Designing a helical minibinder against a sigma-70 subunit

The site poses a problem of mixed chemistry. On the target's helices, a phenylalanine and several aliphatic side chains lie among lysines, carboxylates and amides, so a binder has to cover nonpolar surface while accommodating the polar groups beside it. The target is RNA polymerase subunit sigma-70 from Oscillospiraceae, possibly a single domain of it. All structures and binding effects described here are computed, and none is measured.

Target sequence: MSYNIVTKEELSQLSCLNKEIKGISERIAGLKYKIKTLKYNFTKKECEEMEKEIENLVDFLFIRQKKCIDEQKKLETFIEKIPYPDLRNIFALRYINGLCWQQVAFSIGEYDESYVRKKHNAYLKKLSLK

Starting binder, 76 residues: MRRAVARRLRALKAEYQALRREYPSNRRIVSYLDIMIRLIESFIDELEAEELSVSRAERYFRLMRRALNQIIAAFD

Here is the predicted structure of the unmutated complex.
Amino acid sequence: MSYNIVTKEELSQLSCLNKEIKGISERIAGLKYKIKTLKYNFTKKECEEMEKEIENLVDFLFIRQKKCIDEQKKLETFIEKIPYPDLRNIFALRYINGLCWQQVAFSIGEYDESYVRKKHNAYLKKLSLK
Amino acid sequence: MRRAVARRLRALKAEYQALRREYPSNRRIVSYLDIMIRLIESFIDELEAEELSVSRAERYFRLMRRALNQIIAAFD
């Protein structure tokens, strides 16, 4: 059985993908508002280009959604395979719950975020040395 | 044809709403499901106002049906 090894950057990117989906949906809504409400401010050609962009953004949204879901399952599988319960909790709080490092530390009874960050980084470094 | 697609979109919206109610503790997924529900609502409104073509609405239905199935599979 092969487990995916994720880097710190990949873990951070997974935690940010949901914001991208929201951003795409807001761009779609903005273009729809222009076409429907501000129609007379734009030429027919400009409105047709905006409708084409909406179609492209809808396609793009679902491409990113599939990637986001695939990365979320990969992340959850990675966390499940961490052999240390305290470290599993640290990774889940950071990457599933989306807490900042200070919030993660407080959630586990630590006042020093550097402690949890050092444990997190040490584990990832251990995996990369294999 | 337009009414049939609108009915299918409304049924799909209800499925997204039901899933939203099943997993309230996962804030990221709930936030995503709210985005999808609003998107379906806009497609239904536009379809019934004849501002969205039937063929585009059917395409969006298929995309959103597939997306819902992916989400459901992710929670199993």

Mutations always refer to the binder, and target residues are labelled as such. Each round is compared with the parent sequence, the best design up to that point.

Round 1. M64→A/A67→I alters two helix 3 residues that rest against target F62. The pair is predicted to be neutral, and the parent sequence stays. A64 nearly loses the ring, while I67 keeps it and reaches target Q65, K66 and I69, so loss and gain may cancel.

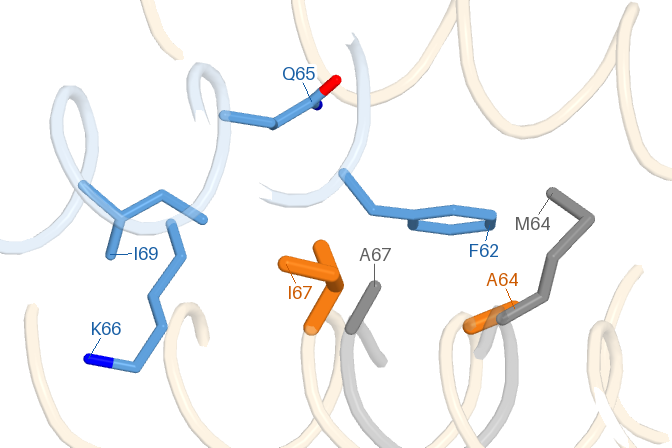
M64→A/A67→I beside target F62, Q65, K66 and I69, with old side chains gray, new ones orange and target residues blue. Dashes in these pictures mark polar contacts in a single prediction; only those that persist from model to model count as bonds in the text.

Round 2. A67→Y puts an aromatic ring in place of the methyl group touching target F62. The variant scores far below the parent sequence and is dropped. No reliable binding pose emerges. A space that accepts isoleucine may be too tight for a long, rigid tyrosine.

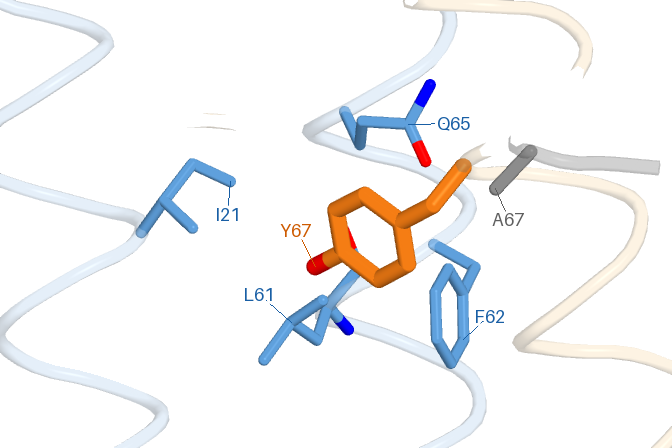
A67→Y overlaid on the parent's pose, with target I21, L61, F62 and Q65.

Round 3. L63→E introduces a charge at another helix 3 contact with target F62. Predicted affinity increases, and the mutation is kept. E63 still lies against the ring, while binder R28 shifts toward target N18, Y95 and I96. A carboxylate may suit the nearby target K66, although no salt bridge is gained at this stage.

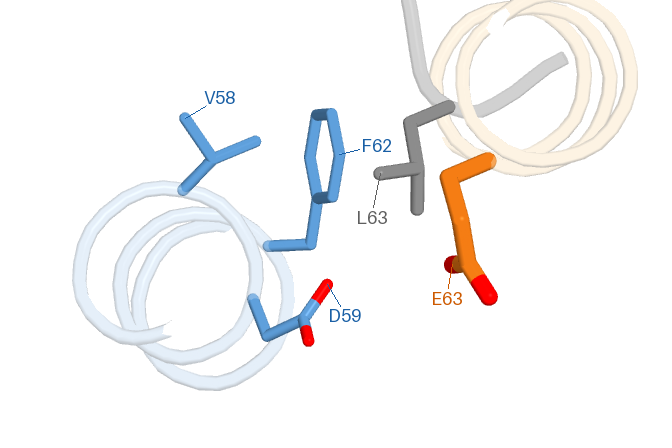
L63→E with target V58, D59 and F62.

Round 4. R28→S/Y32→Q shortens two helix 2 side chains. R28 contacts target N18 and I96 and hydrogen-bonds to the backbone of target S15, Y95 and I96; Y32 touches target I21, Q65 and I69, hydrogen-bonding to Q65. The modelled interface improves, and both mutations carry forward. S28 makes little contact, Q32 retains the bond to target Q65, and binder I35 and M36 gain packing. Less bulk may let the helix settle closer, but neither mutation can be credited alone.

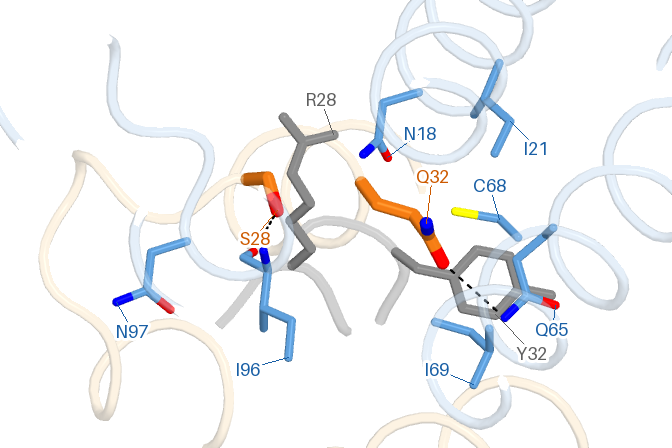
R28→S/Y32→Q with target N18, I21, Q65, I69 and I96.

Round 5. R56→K exchanges basic residues at a helix 3 salt bridge with target E55. The ranking is essentially unchanged, and arginine stays. Lysine preserves both bridge and packing, suggesting that either cation serves.

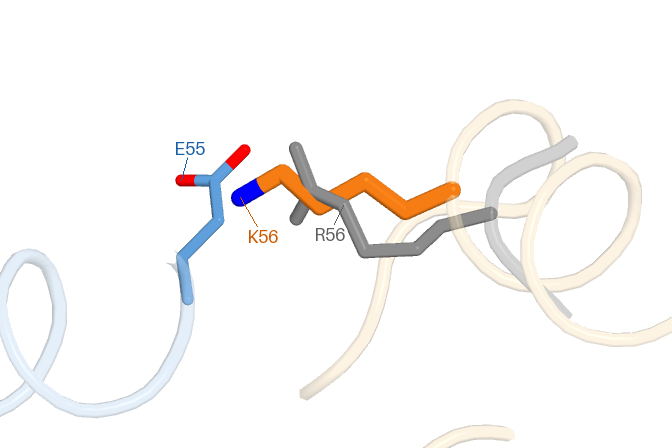
R56→K with target E55.

Round 6. E51→L/Y60→M replaces a loop glutamate grazing target K36 and a helix 3 tyrosine lying against target V58 and F62. The pair is predicted to be deleterious and is discarded. L51 finds no stable partner, and M60 only brushes target V58. Lost aromatic packing is a plausible cause, though removing the charge may contribute.

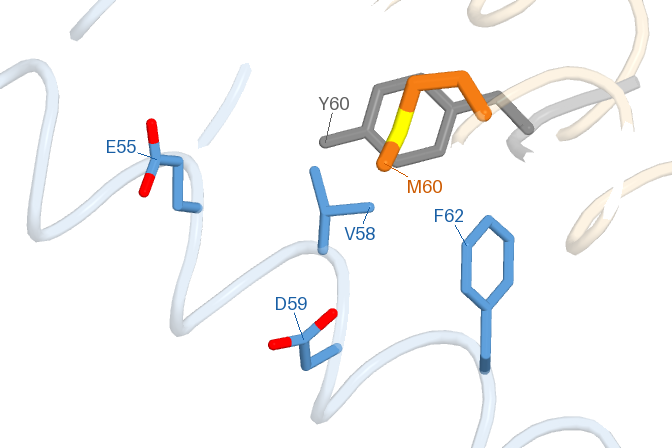
Y60→M with target E55, V58, D59 and F62.

Round 7. Q32→F/M36→Y/L39→V/E51→Q changes three helix 2 positions and the loop. Q32 hydrogen-bonds to target Q65, M36 touches target L61, F62 and Q65, L39 meets target L61, and E51 grazes target K36. The variant ranks far worse and is set aside. It cannot be placed on the target with confidence. Two rings one turn apart may crowd the interface, but the four effects cannot be separated.

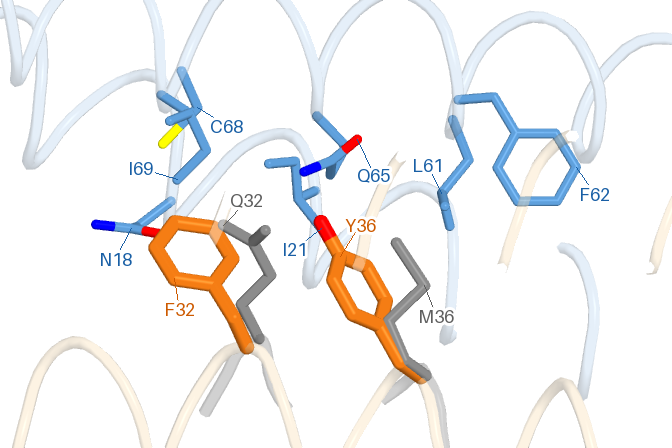
Q32→F/M36→Y superimposed on the parent's pose, with target I21, L61, F62 and Q65.

Round 8. F75→Y adds a hydroxyl to a ring that meets target Q72 at the end of helix 3. The variant scores level with the parent sequence, which is retained. Y75 hydrogen-bonds to target Q72, but binder Q70 loses its bonds to target Q65 and K66, perhaps offsetting the gain.

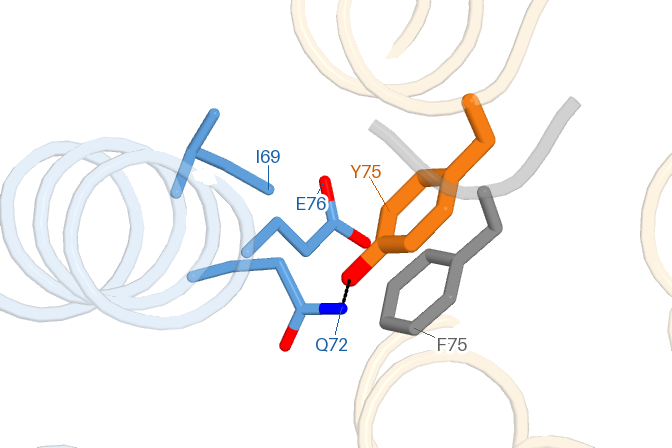
F75→Y with target I69, Q72 and E76.

Round 9. S31→L/R38→A/A67→I/A74→I spans both contacting helices. S31 and R38 have no stable target partners, A67 brushes target Q65, and A74 skims target I69, K73 and E76. The combination ranks better and becomes the parent sequence. L31 now meets target N18, I67 covers target F62, Q65 and K66, and I74 lies against target I69, Q72, K73 and E76; A38 makes no stable contact. The larger aliphatic groups probably fill gaps, including those along polar side chains, though the gain belongs to the set.

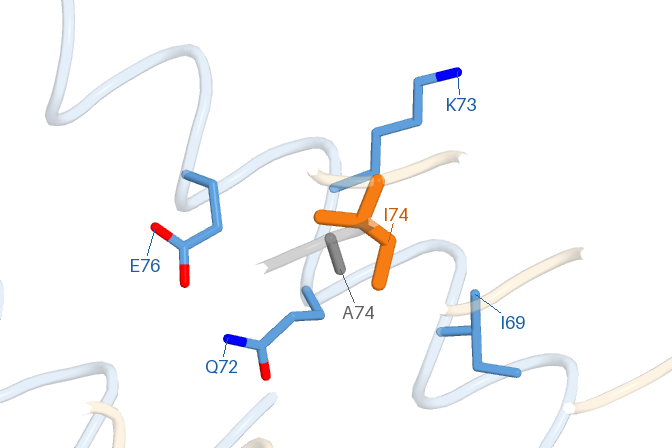
A74→I with target I69, Q72, K73 and E76.

Round 10. I29→L moves the branch point of a helix 2 side chain touching target Q72. The mutation is predicted to be beneficial and is adopted. L29 itself has little contact, but the backbone of binder R27 and S28 gains hydrogen bonds to target N97 and I96, respectively, and binder L31 reaches target I21. The benefit appears indirect: leucine, which favors helices more than isoleucine does, may seat the start of helix 2 better.

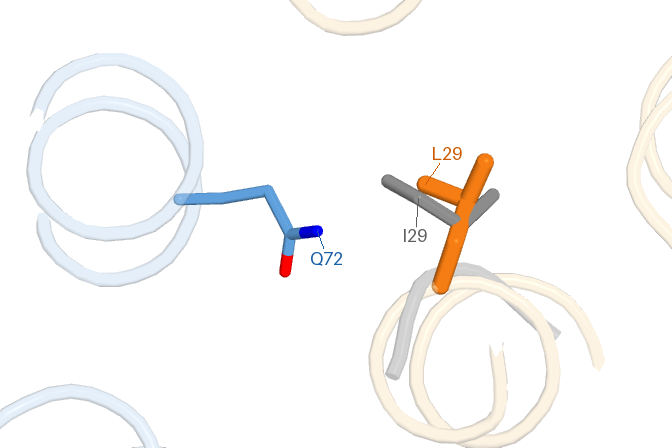
I29→L with target Q72.

Round 11. S25→G removes a loop side chain that only skims target N97. Predicted affinity holds steady, so serine remains. G25 forms a backbone hydrogen bond to target N97, possibly balanced by the cost of a more flexible loop.

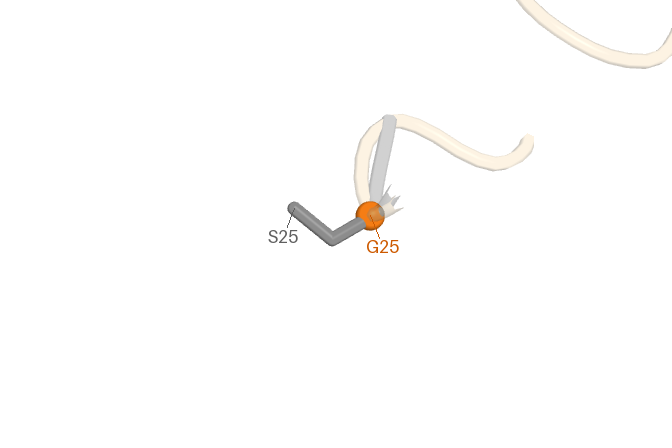
S25→G, with no target residue near enough to be drawn.

Round 12. R66→E reverses a positive charge on helix 3 that sits close to target K66. The effect is predicted to be neutral, and the mutation is not kept. A salt bridge replaces the like-charge pairing. It may add little because binder E63 already pairs with that lysine in the parent sequence.

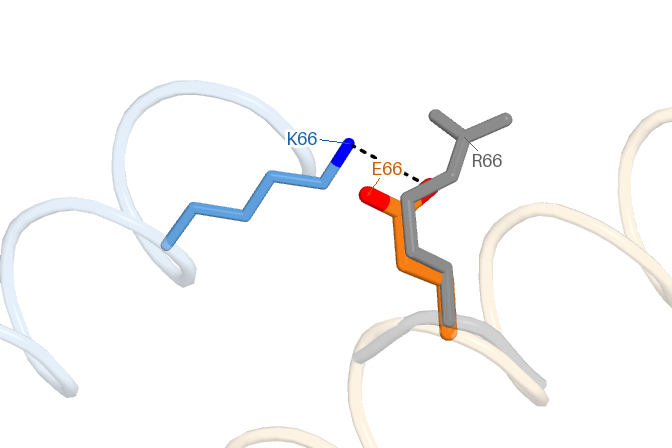
R66→E with target K66.

Round 13. R27→M uncharges a residue at the start of helix 2 that lies against target N97 and bonds to it through the backbone. The variant ranks alongside the parent sequence, which stands. Methionine keeps both interactions, so the charge seems dispensable.

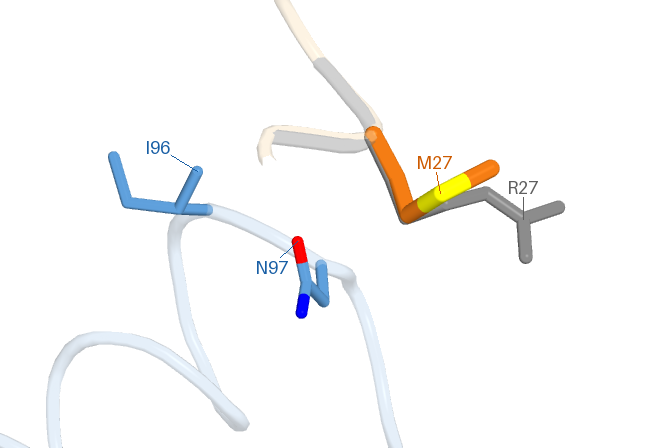
R27→M with target I96 and N97.

Round 14. L12→I/Q32→R pairs a helix 1 position away from the interface with a heavily engaged one. Q32 by now hydrogen-bonds to target N18, Q65 and Q72 and touches target I21 and C68. The modelled interface neither improves nor deteriorates, and neither mutation is kept. I12 stays out of contact. R32 loses target Q72 but still bonds to N18 and, through backbone, Q65, suggesting that another long polar side chain can substitute.

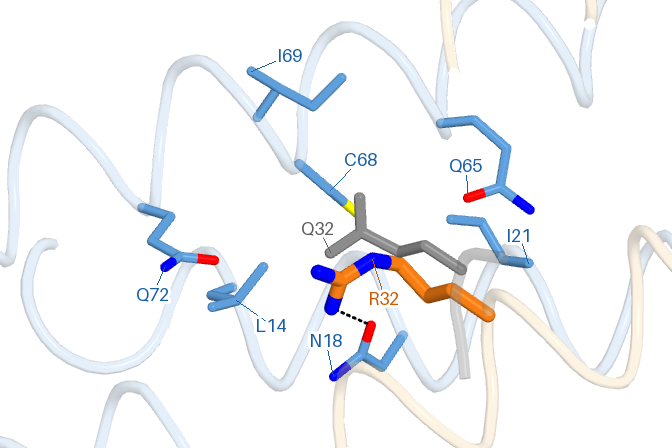
Q32→R with target N18, I21, Q65, C68 and Q72.

Round 15. E46→M removes the helix 2 carboxylate paired with target K32. Predicted affinity is about the same, leaving the parent sequence in place. M46 hardly reaches the lysine, but binder S42 and F43 gain packing against target K32 and F62, respectively, which may compensate.

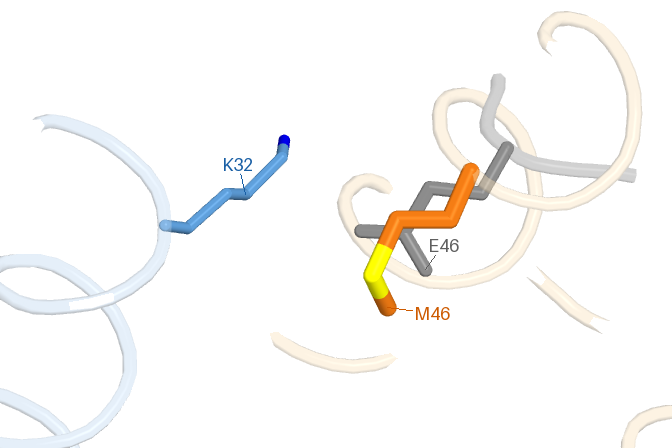
E46→M with target K32.

Round 16. R66→W/I71→V changes the helix 3 arginine near target K66 and an isoleucine touching target I69. The variant scores below the parent sequence and is dropped. W66 lies against target K66 and V71 still meets I69, so the local contacts offer no clear explanation. Farther away, binder N26 loses its hydrogen bonds to target Q72 and E76, but that also happens in the neutral round 14.

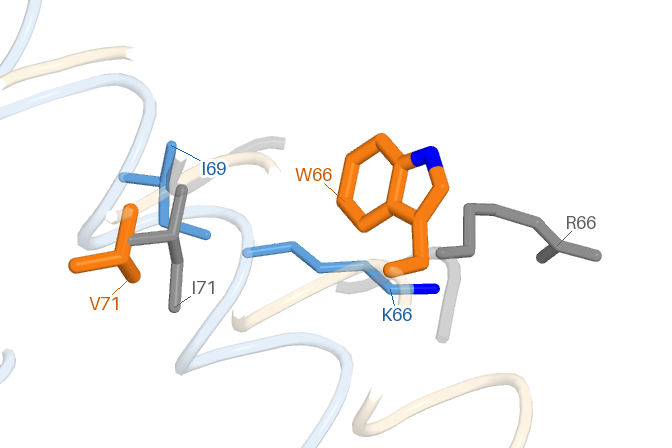
R66→W/I71→V with target K66 and I69.

Round 17. S25→Y/S28→V/I71→W/I74→A redistributes bulk. S25 skims target N97, S28 hydrogen-bonds to target N18, Q72 and the I96 backbone, I71 touches target I69, and I74 spans target I69, Q72, K73 and E76. The modelled interface deteriorates, and the set is discarded. Y25 adds little, V28 loses all those hydrogen bonds, and A74 retains only target K73. These losses probably outweigh the new contacts of W71 with target Q65 and C68.

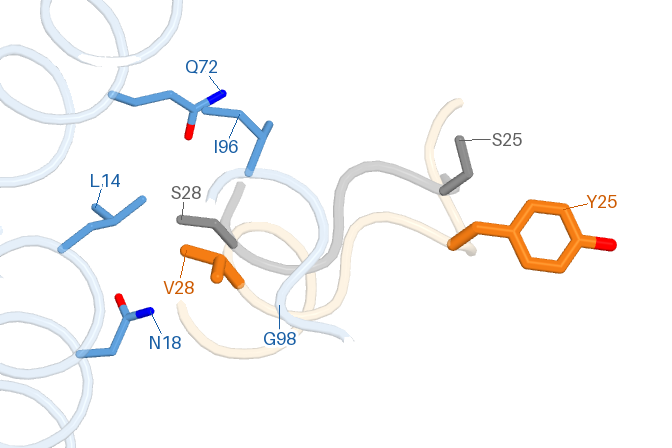
S25→Y/S28→V with target L14, N18, Q72 and I96.

Round 18. R27→G/Q32→N/M36→Q/M64→A affects the R27 contact with target N97, the Q32 network around target N18, Q65 and Q72, the M36 packing on target L61 and Q65, and the M64 contact with target F62. Predicted affinity decreases, and the parent sequence is retained. G27 and A64 barely reach the target, while N32 and Q36 bond only to target Q65. Shorter reach and lost nonpolar contact are likely causes, though no single mutation is isolated.

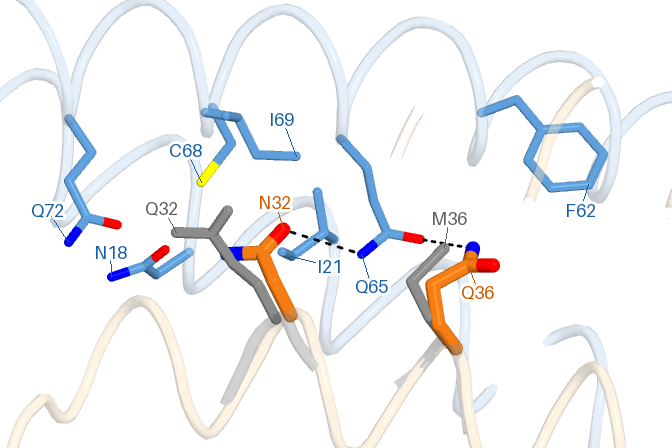
Q32→N/M36→Q with target N18, I21, F62, Q65 and Q72.

The best design is that of round 10, carrying R28→S/I29→L/S31→L/Y32→Q/R38→A/L63→E/A67→I/A74→I. It ranks far better than the starting binder, and its interface is predicted with confidence.

Final sequence: MRRAVARRLRALKAEYQALRREYPSNRSLVLQLDIMIALIESFIDELEAEELSVSRAERYFREMRRILNQIIAIFD

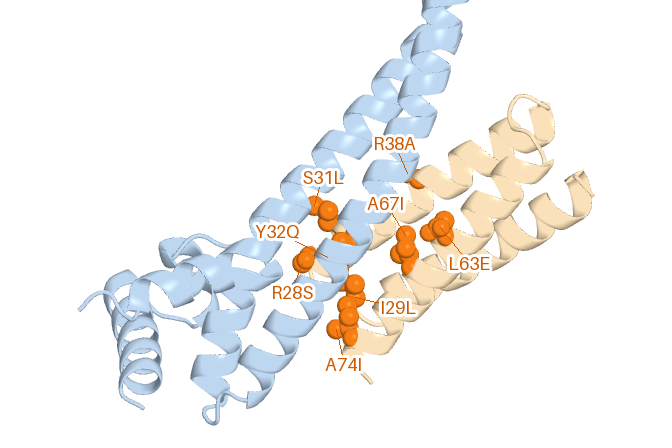
The final complex, with the target pale blue, the binder pale orange and side chains that differ from the start shown as orange spheres.

The predictions favor a binder that surrounds target V58, L61 and F62 with nonpolar side chains, here M36, L39, F43, Y60, M64 and I67. They also favor aliphatic residues at the flanks: L31 and I35 against target I21, and I71 and I74 against target I69. Among target N18, Q65, Q72 and I96, the preferred arrangement is polar, with a small serine at binder position 28 and a long hydrogen-bonding side chain at 32, next to leucine at 29. Much of this evidence comes from combined mutations.

Of the charged positions, binder 63 favors glutamate over leucine, near target K66, and 56 accepts either lysine or arginine opposite target E55. The charges at binder 27, 46 and 66 appear negotiable, and an extra salt bridge or hydrogen bond does not by itself raise predicted affinity. The predictions argue most directly against tyrosine at binder 67. Less certainly, they disfavor paired aromatics at 32 and 36, losing the ring at 60, and sets of mutations that strip hydrogen bonds from 28 or 32 while trimming nonpolar contacts.